Side-chain preferences of a nanobody modelled against RuvA

An isoleucine on a short loop between strands marked the binding site on the target, the Holliday junction branch migration complex subunit RuvA from Clostridiaceae. Nearby helices added a mixture of aliphatic, small polar and lysine side chains. All structures and outcomes described here were computed, and no affinity was measured.

Target sequence: MFEYIKGKVSDVIIDKIIIEVGGIGYRIFSSINSAANIKQGDNVTVFTHFVLKEDEISLYGFITRKELDMFQKLISVSKVGPKVAISILSTYSPESLANNIMNNNIANISKAPGVGKKTAERIILELKDKVKHYGLELDYDSGLDYSSSNDEVVDALISLGYHRQEAERILSSIKDNNLTTEEMIKEALKLLMK

Starting nanobody sequence: QVQLQESGGGLVQPGGSLRLSCAASGFTLSNSMMVWVRQAPEKGLEWVSYILGGINKIYYADSVKGRFTVSRDNAKNTLYLQMNSLKPEDAAQYYCAKPEFGSDDGDTYYRGQGTQVTVSS

The two are predicted to dock like this:
């Protein structure tokens, strides 16, 4: 069972990430949100969900643990497979999806490709009590308030005189998600001072 | 059957503008996630932008933010990429693509043959 794969991105093909580790290229199916934030040549850690079936071996993976956790919750819903879950996570961040689930927003969830009204209702019914820890979305739009370590980095940058949105944009461009809070601040300051 | 045809490429001077079109058939564009990608010679595929179906959520690569704008005409089932303030590094073959999420049947997306953008003085 693969918990994560850490390596160099050898290719990104829309919704697939190819990670090279020791001469082996691992093909990982991912959300557009994860795939769009990495480039060939980056060193990344991808958190994975391994699927072994009689006729298939597949890796699904995401650049954040929150996205992986929501993927695993989504595929636990009847009639929601990995393809539909990736479509939903390509449409919404984990936090935004949790808010839509908590608010019974069938219409918004149904906007994800391949998600009809009945599937959206089932997702809400089965996950509403399981996503409350995601559902606290403050004044951010689009996935900014993802983890407490990112909040600490954003707060540090704001205290140094940068605007919140500028700090959040720069943090989203940093691909190495194994950095400590101090390392993340250092990398963000490098990008902001260019 | 899903078909995509890119057009509108050409030769332009630095600082110039082009508008790329992606004509779609076999599916309803307004309900689909669509992406613009580009490939320069001897380089990998680069994400330019994508648009979510009914959400109107659009991401742009940092290299094109403020210069490129994605739009669509649902009546013509056509996706557009307006490219302004073009730079030599924007020269590439441009493709529109429709992802097939989680498919392992060879290619996991549909695309056309692309349209060439050349930026030279």

Residues were numbered sequentially along each chain, without an antibody numbering scheme. In the starting model, the loop isoleucine, target I14, lay against P99 and Y109 of the binder's CDR3, while CDR1 and CDR2 faced the region around target I32, S90 and T91. Each step mutated the baseline, meaning the best binder up to that point.

Step 1. The mutations were M to F at position 33 in CDR1 and G to D at position 102 in CDR3. M33 had rested against target I32 and S90, and G102 had grazed target K83. The variant was predicted to bind better and became the baseline. F33 kept both contacts and added target S87, T91 and P113, whereas D102 found no steady partner. The binder shifted, and its Y50 exchanged a hydrogen bond to target N33 for one to the backbone of target I14. The broad phenyl ring plausibly covered the helical surface more fully, although neither mutation was tested alone.

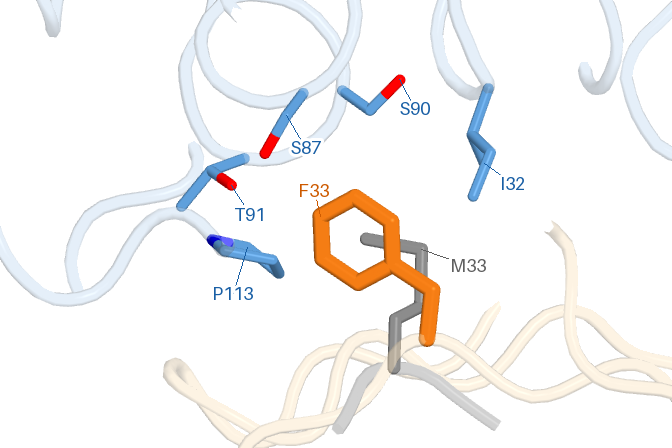
M to F at position 33, with the old side chain in gray, the new one in orange, and target I32, S87, S90, T91 and P113 in blue. Here and below, any dashes link polar atoms that lie close in one sampled model; only those that persist from model to model count as bonds in the text.

Step 2. In CDR2, Y to S at position 50 was paired with G to N at position 54. Besides its backbone hydrogen bond, Y50 had packed against target I14, I32, A35 and A36; G54 had only brushed target K111. With these mutations, the binder was expected to bind far worse, and the baseline stood. The variant could not be placed reliably on the target. Removing a ring from a nonpolar patch was a likely cause, though N54 may have contributed.

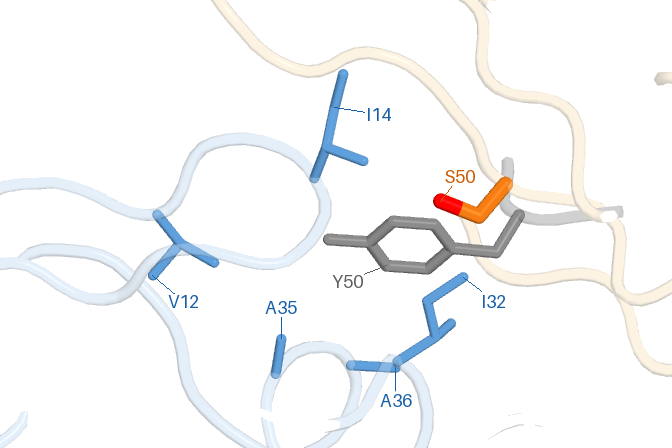
Y to S at position 50, shown with target V12, I14, I32, A35 and A36.

Step 3. Y to L at position 50 was made alone, replacing the ring that lay between target I14 and the helix bearing I32, A35 and A36. According to the model, this probably lowered affinity sharply, and it was not kept. No dependable binding arrangement emerged. Hydrophobicity alone thus appeared insufficient, as leucine lacks the reach, flat face and hydroxyl group of tyrosine.

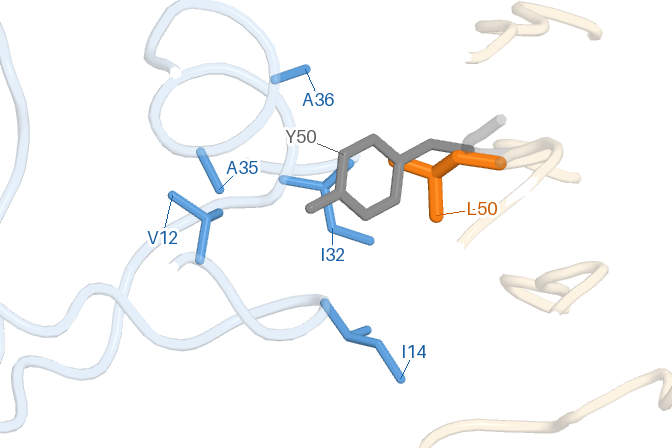
Y to L at position 50, shown with target V12, I14, I32, A35 and A36.

Step 4. L to Y at position 52 in CDR2 was combined with D to A at position 107 in CDR3. L52 had contacted target I32, while D107 had formed a salt bridge with target R27 and lain against F29. In predicted binding, the pair fell far behind the baseline and was discarded. The variant's position on the target was uncertain. Crowding by the larger ring, loss of the charge pair, or both could have been responsible.

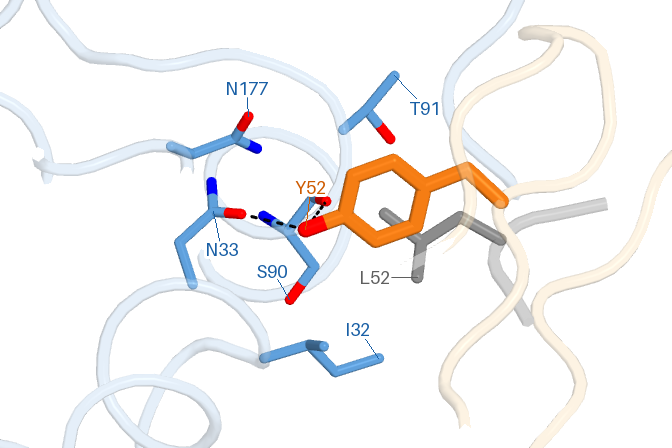
L to Y at position 52, shown with target I32, N33, S90 and T91.

Step 5. G to P at position 54 replaced a CDR2 glycine that had scarcely reached target K111. In this binder, the mutation boosted predicted binding and was carried forward. P54 settled against target K111 and P113, although the neighboring binder residue I55 lost contact with target Y92. The compact ring probably supplied nonpolar surface to meet the target proline and the lysine's hydrocarbon stem, and it may also have stiffened the loop.

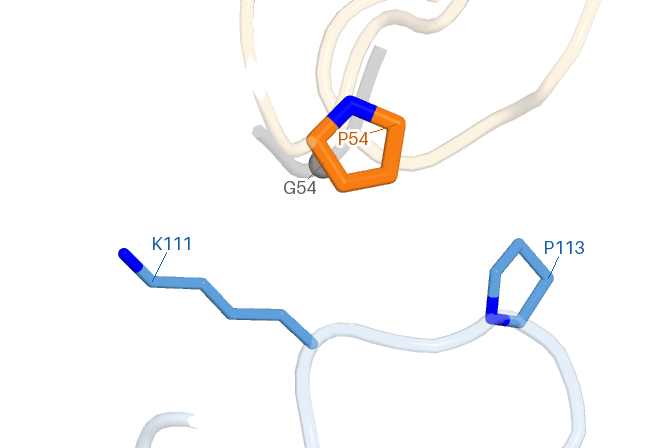
G to P at position 54, shown with target K111 and P113.

Step 6. V to Y at position 35 in CDR1 accompanied Y to T at position 50. V35 had touched target I14, and Y50 had bridged that residue and the helix around target I32. Incorporating both was predicted to reduce affinity, so the baseline was retained. Y35 still met target I14, as did binder framework residue W47 now, but T50 only skimmed target I14 and I32 and made no hydrogen bond. A salt bridge between binder D62 and target K39 also disappeared. The new tyrosine apparently could not make up for the one removed.

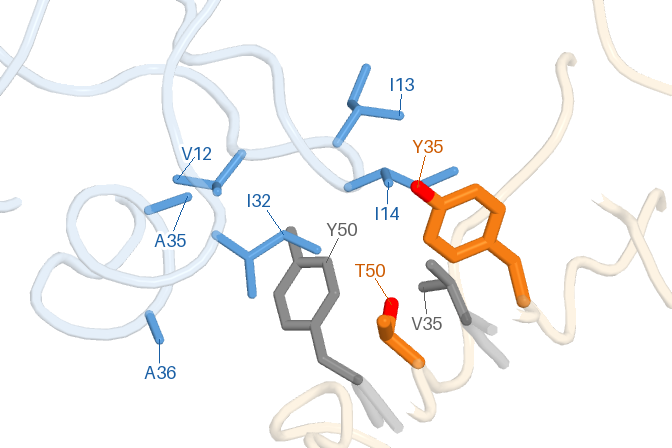
Y to T at position 50 and V to Y at position 35, shown with target V12, I13, I14, I32, A35 and A36.

Step 7. The mutations were L to M at position 52 and Y to M at position 109, where the old side chains had contacted target I32 and I14, respectively. The variant was predicted to bind far worse and was set aside. Its model was too uncertain for contacts to be assigned. Flexible methionines may have fitted the two isoleucines less snugly, but their effects could not be separated.

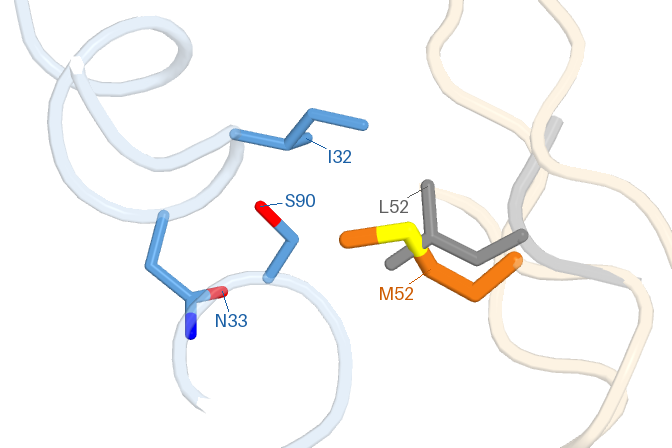
L to M at position 52, shown with target I32, N33 and S90.

Step 8. In CDR3, E to Q at position 100 was made with Y to I at position 109. E100 had lightly touched target K83, and Y109 had leaned on target I14. With both mutations, the binder was expected to bind about equally well, and the baseline did not change. Q100 and I109 kept those same contacts. Elsewhere, binder I55 regained target Y92 and binder D107 formed a salt bridge with target K16, without net benefit. Either both mutations were tolerated or their effects cancelled.

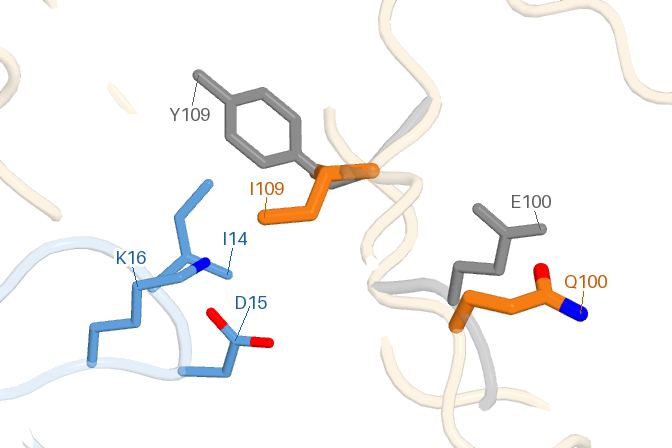
Y to I at position 109 and E to Q at position 100, with the old binder overlaid on the new pose beside target I14, D15 and K16.

Step 9. Y to L at position 109 was made alone, again replacing the ring next to target I14. The model indicated that this probably lowered affinity, and tyrosine was retained. L109 still lay against target I14, so the contacts did not explain the loss. Side-chain shape may have mattered, given that isoleucine had been accommodated alongside Q100.

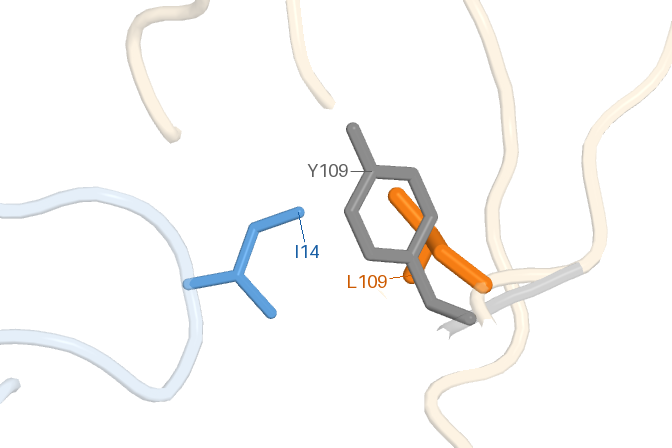
Y to L at position 109, shown with target I14.

Step 10. Y to Q at position 50 was paired with F to M at position 101 in CDR3. Y50 had covered target I14, I32, A35 and A36, and F101 had rested on target I86 and S87. For computed binding, this was a large setback relative to the baseline, and neither mutation was kept. No well-defined complex was obtained. Exchanging two rigid rings for flexible chains probably weakened packing, though the share due to each was unknown.

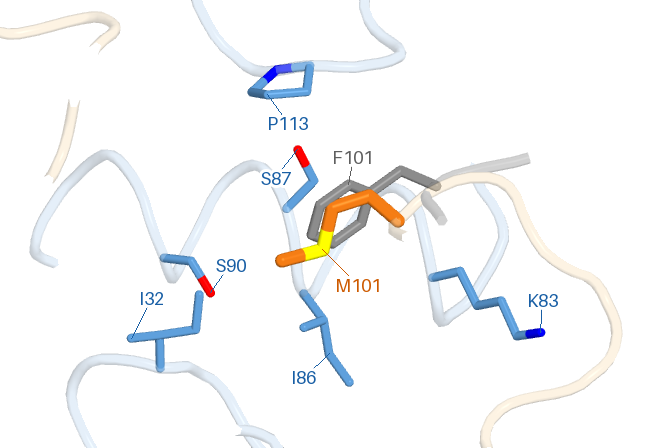
F to M at position 101, shown with target I32, K83, I86, S87, S90 and P113.

Step 11. Y to T at position 50 was combined with P to G at position 54. Y50 had occupied the patch around target I14 and I32, and P54 had met target K111 and P113. In this binder, the pair greatly reduced predicted binding and was rejected. The model offered no trustworthy placement. The loss was consistent with the preference for proline over glycine in step 5 and with the earlier replacements of Y50.

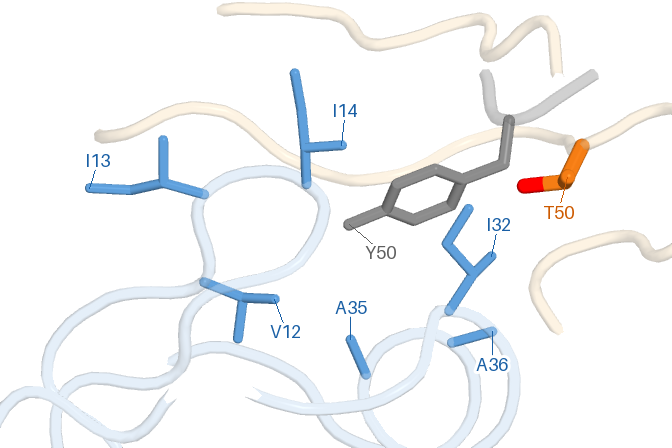
Y to T at position 50, shown with target V12, I13, I14, I32, A35 and A36.

Step 12. P to W at position 54 put a much larger ring where proline had touched target K111 and P113. Incorporating it was predicted to reduce affinity, and P54 stayed. W54 kept both contacts and added packing and a hydrogen bond with target T91. However, binder F33 lost its contacts with target S87, S90 and T91. The indole seemed to have gained its place at the expense of a neighbor.

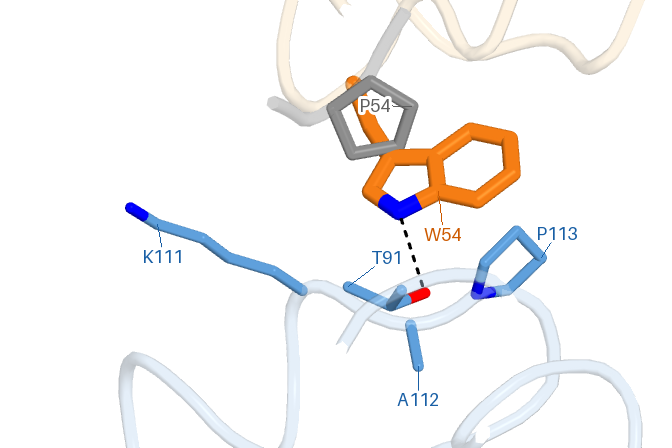
P to W at position 54, shown with target T91, K111, A112 and P113.

Step 13. F to N at position 33 replaced the CDR1 ring that had spanned target I32, S87, S90, T91 and P113. The variant was predicted to bind far worse and was not adopted. Its contacts could not be established. Although the patch offered hydroxyl groups, a small amide apparently could not substitute for broad nonpolar packing.

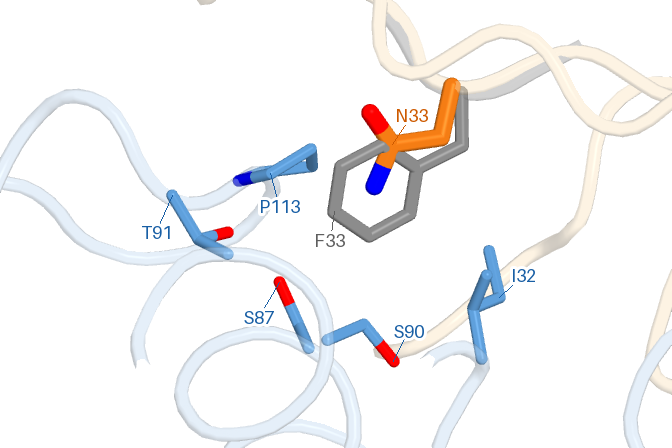
F to N at position 33, with the variant overlaid on the earlier pose beside target I32, S87, S90, T91 and P113.

Step 14. F to D at position 33 introduced a carboxylate in place of the ring covering those same target residues. With this mutation, the binder was expected to bind far worse, and F33 remained. Again, no reliable arrangement was found. Like asparagine, aspartate probably left the surface poorly covered, and burying its charge would have carried a further cost.

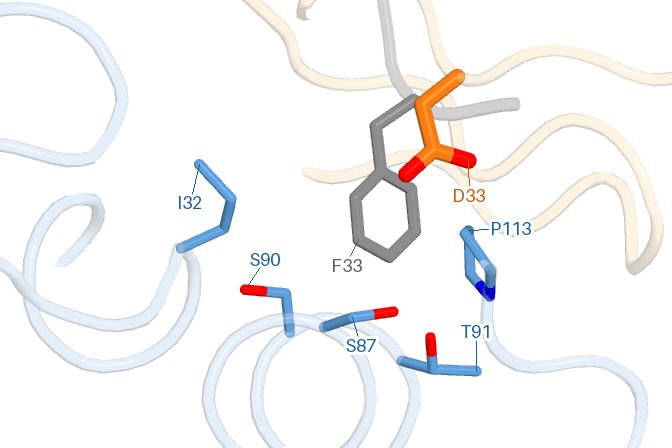
F to D at position 33, shown with target I32, S87, S90, T91 and P113.

Step 15. Y to K at position 59 in CDR2 came with D to Y at position 107. Y59 had contacted target I32 and A36 and hydrogen-bonded to N33; in this baseline, D107 only grazed target K16, F29 and K83. According to the model, the pair probably lowered affinity substantially, and it was dropped. K59 and Y107 made only marginal contact, with target N37 and K16, respectively. The binder shifted, and the hydrogen bond from its Y50 moved from target I14 back to N33. Loss of the Y59 ring was a plausible but unproven cause.

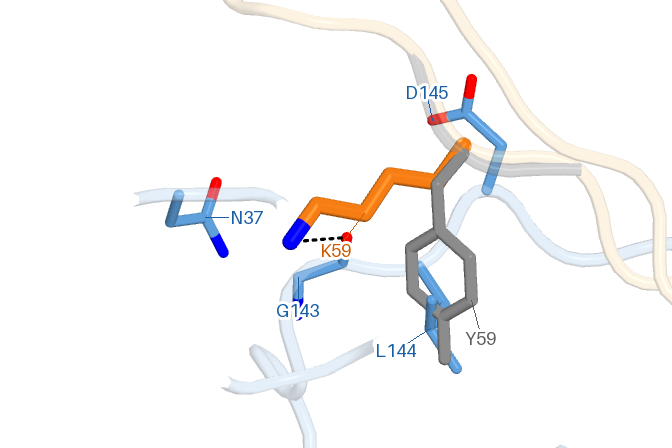
Y to K at position 59, with the old binder overlaid on the new pose beside target N37, G143, L144 and D145.

Step 16. In CDR2, L to N at position 52 was joined by I to H at position 55. L52 had lain against target I32, and I55 against target T91. In predicted binding, the variant ranked far below the baseline, which was kept. How it would sit on the target remained unresolved. More polar side chains probably suited these packing positions poorly, though either could have dominated the effect.

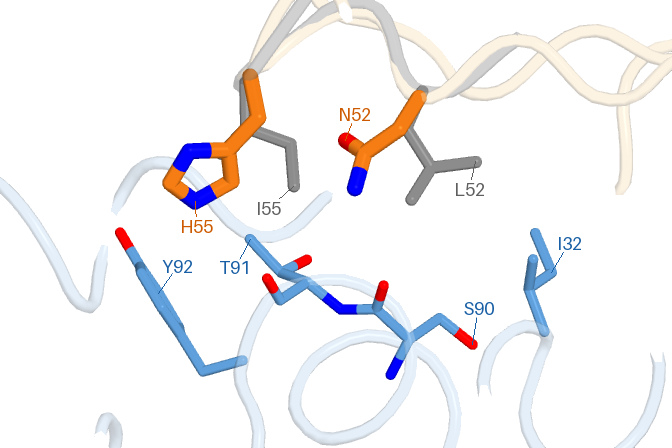
I to H at position 55 and L to N at position 52, with the variant overlaid on the earlier pose beside target I32, S90, T91 and Y92.

Step 17. In CDR3, E to W at position 100 was made with G to Q at position 106. E100 had just reached target K83, to which the G106 backbone had formed a hydrogen bond. In this binder, the pair boosted predicted binding and entered the baseline. W100 packed against target D15, F29, K83 and I86, while Q106 lost the hydrogen bond and merely brushed K83. The binder shifted, and the backbones of its W100 and F101 hydrogen-bonded to target D15, although its F33 parted from target I32 and S87. The contacts suggested that the indole filled underused surface, but its effect was not isolated.

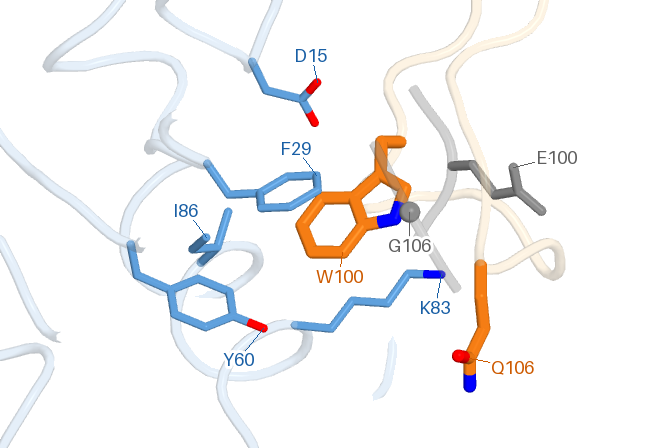
E to W at position 100 and G to Q at position 106, with the old binder overlaid on the new pose beside target D15, F29, Y60, K83 and I86.

The best design overall came from step 17 and differed from the start by carrying F33, P54, W100, D102 and Q106. It was predicted to bind far better than the starting nanobody, and its interface was modelled with confidence.

Final nanobody sequence: QVQLQESGGGLVQPGGSLRLSCAASGFTLSNSFMVWVRQAPEKGLEWVSYILGPINKIYYADSVKGRFTVSRDNAKNTLYLQMNSLKPEDAAQYYCAKPWFDSDDQDTYYRGQGTQVTVSS

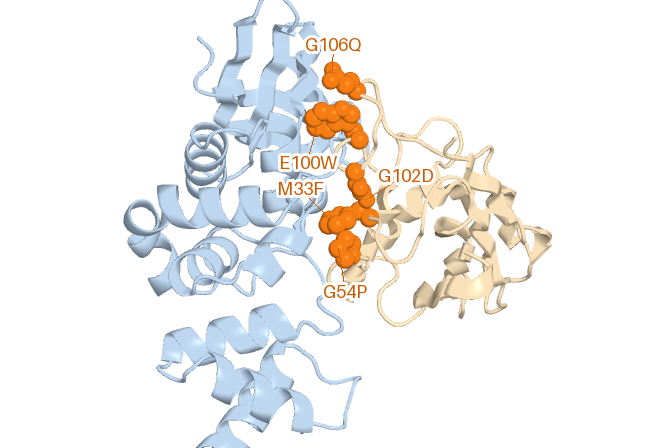
The whole final complex, with the target in pale blue, the binder in pale orange, and the side chains that differ from the start as orange spheres.

Taken together, the predictions favored a binder that laid aromatic rings over the target's nonpolar and small polar side chains. Single mutations gave the clearest support to phenylalanine at position 33, facing target S90, T91 and P113, and tyrosine at position 50, facing target I32 and A36. The hydrogen bond from Y50 was absent in the final model, so packing appeared to be its more lasting role. Position 54 favored compact proline beside target K111 over either glycine or tryptophan. Position 109 favored tyrosine over leucine against target I14, although isoleucine was tolerated in a double mutant.

Paired mutations gave less direct support to aliphatic residues at binder positions 52 and 55, aromatic residues at 59 and 101, and aspartate at 107. They also pointed to tryptophan at 100, against target F29 and I86, with the adjoining CDR3 backbone hydrogen-bonded to target D15. The predictions disfavored small polar or acidic residues at position 33, nonaromatic residues at 50, and bulk at 54 that gained contacts while costing a neighbor its own.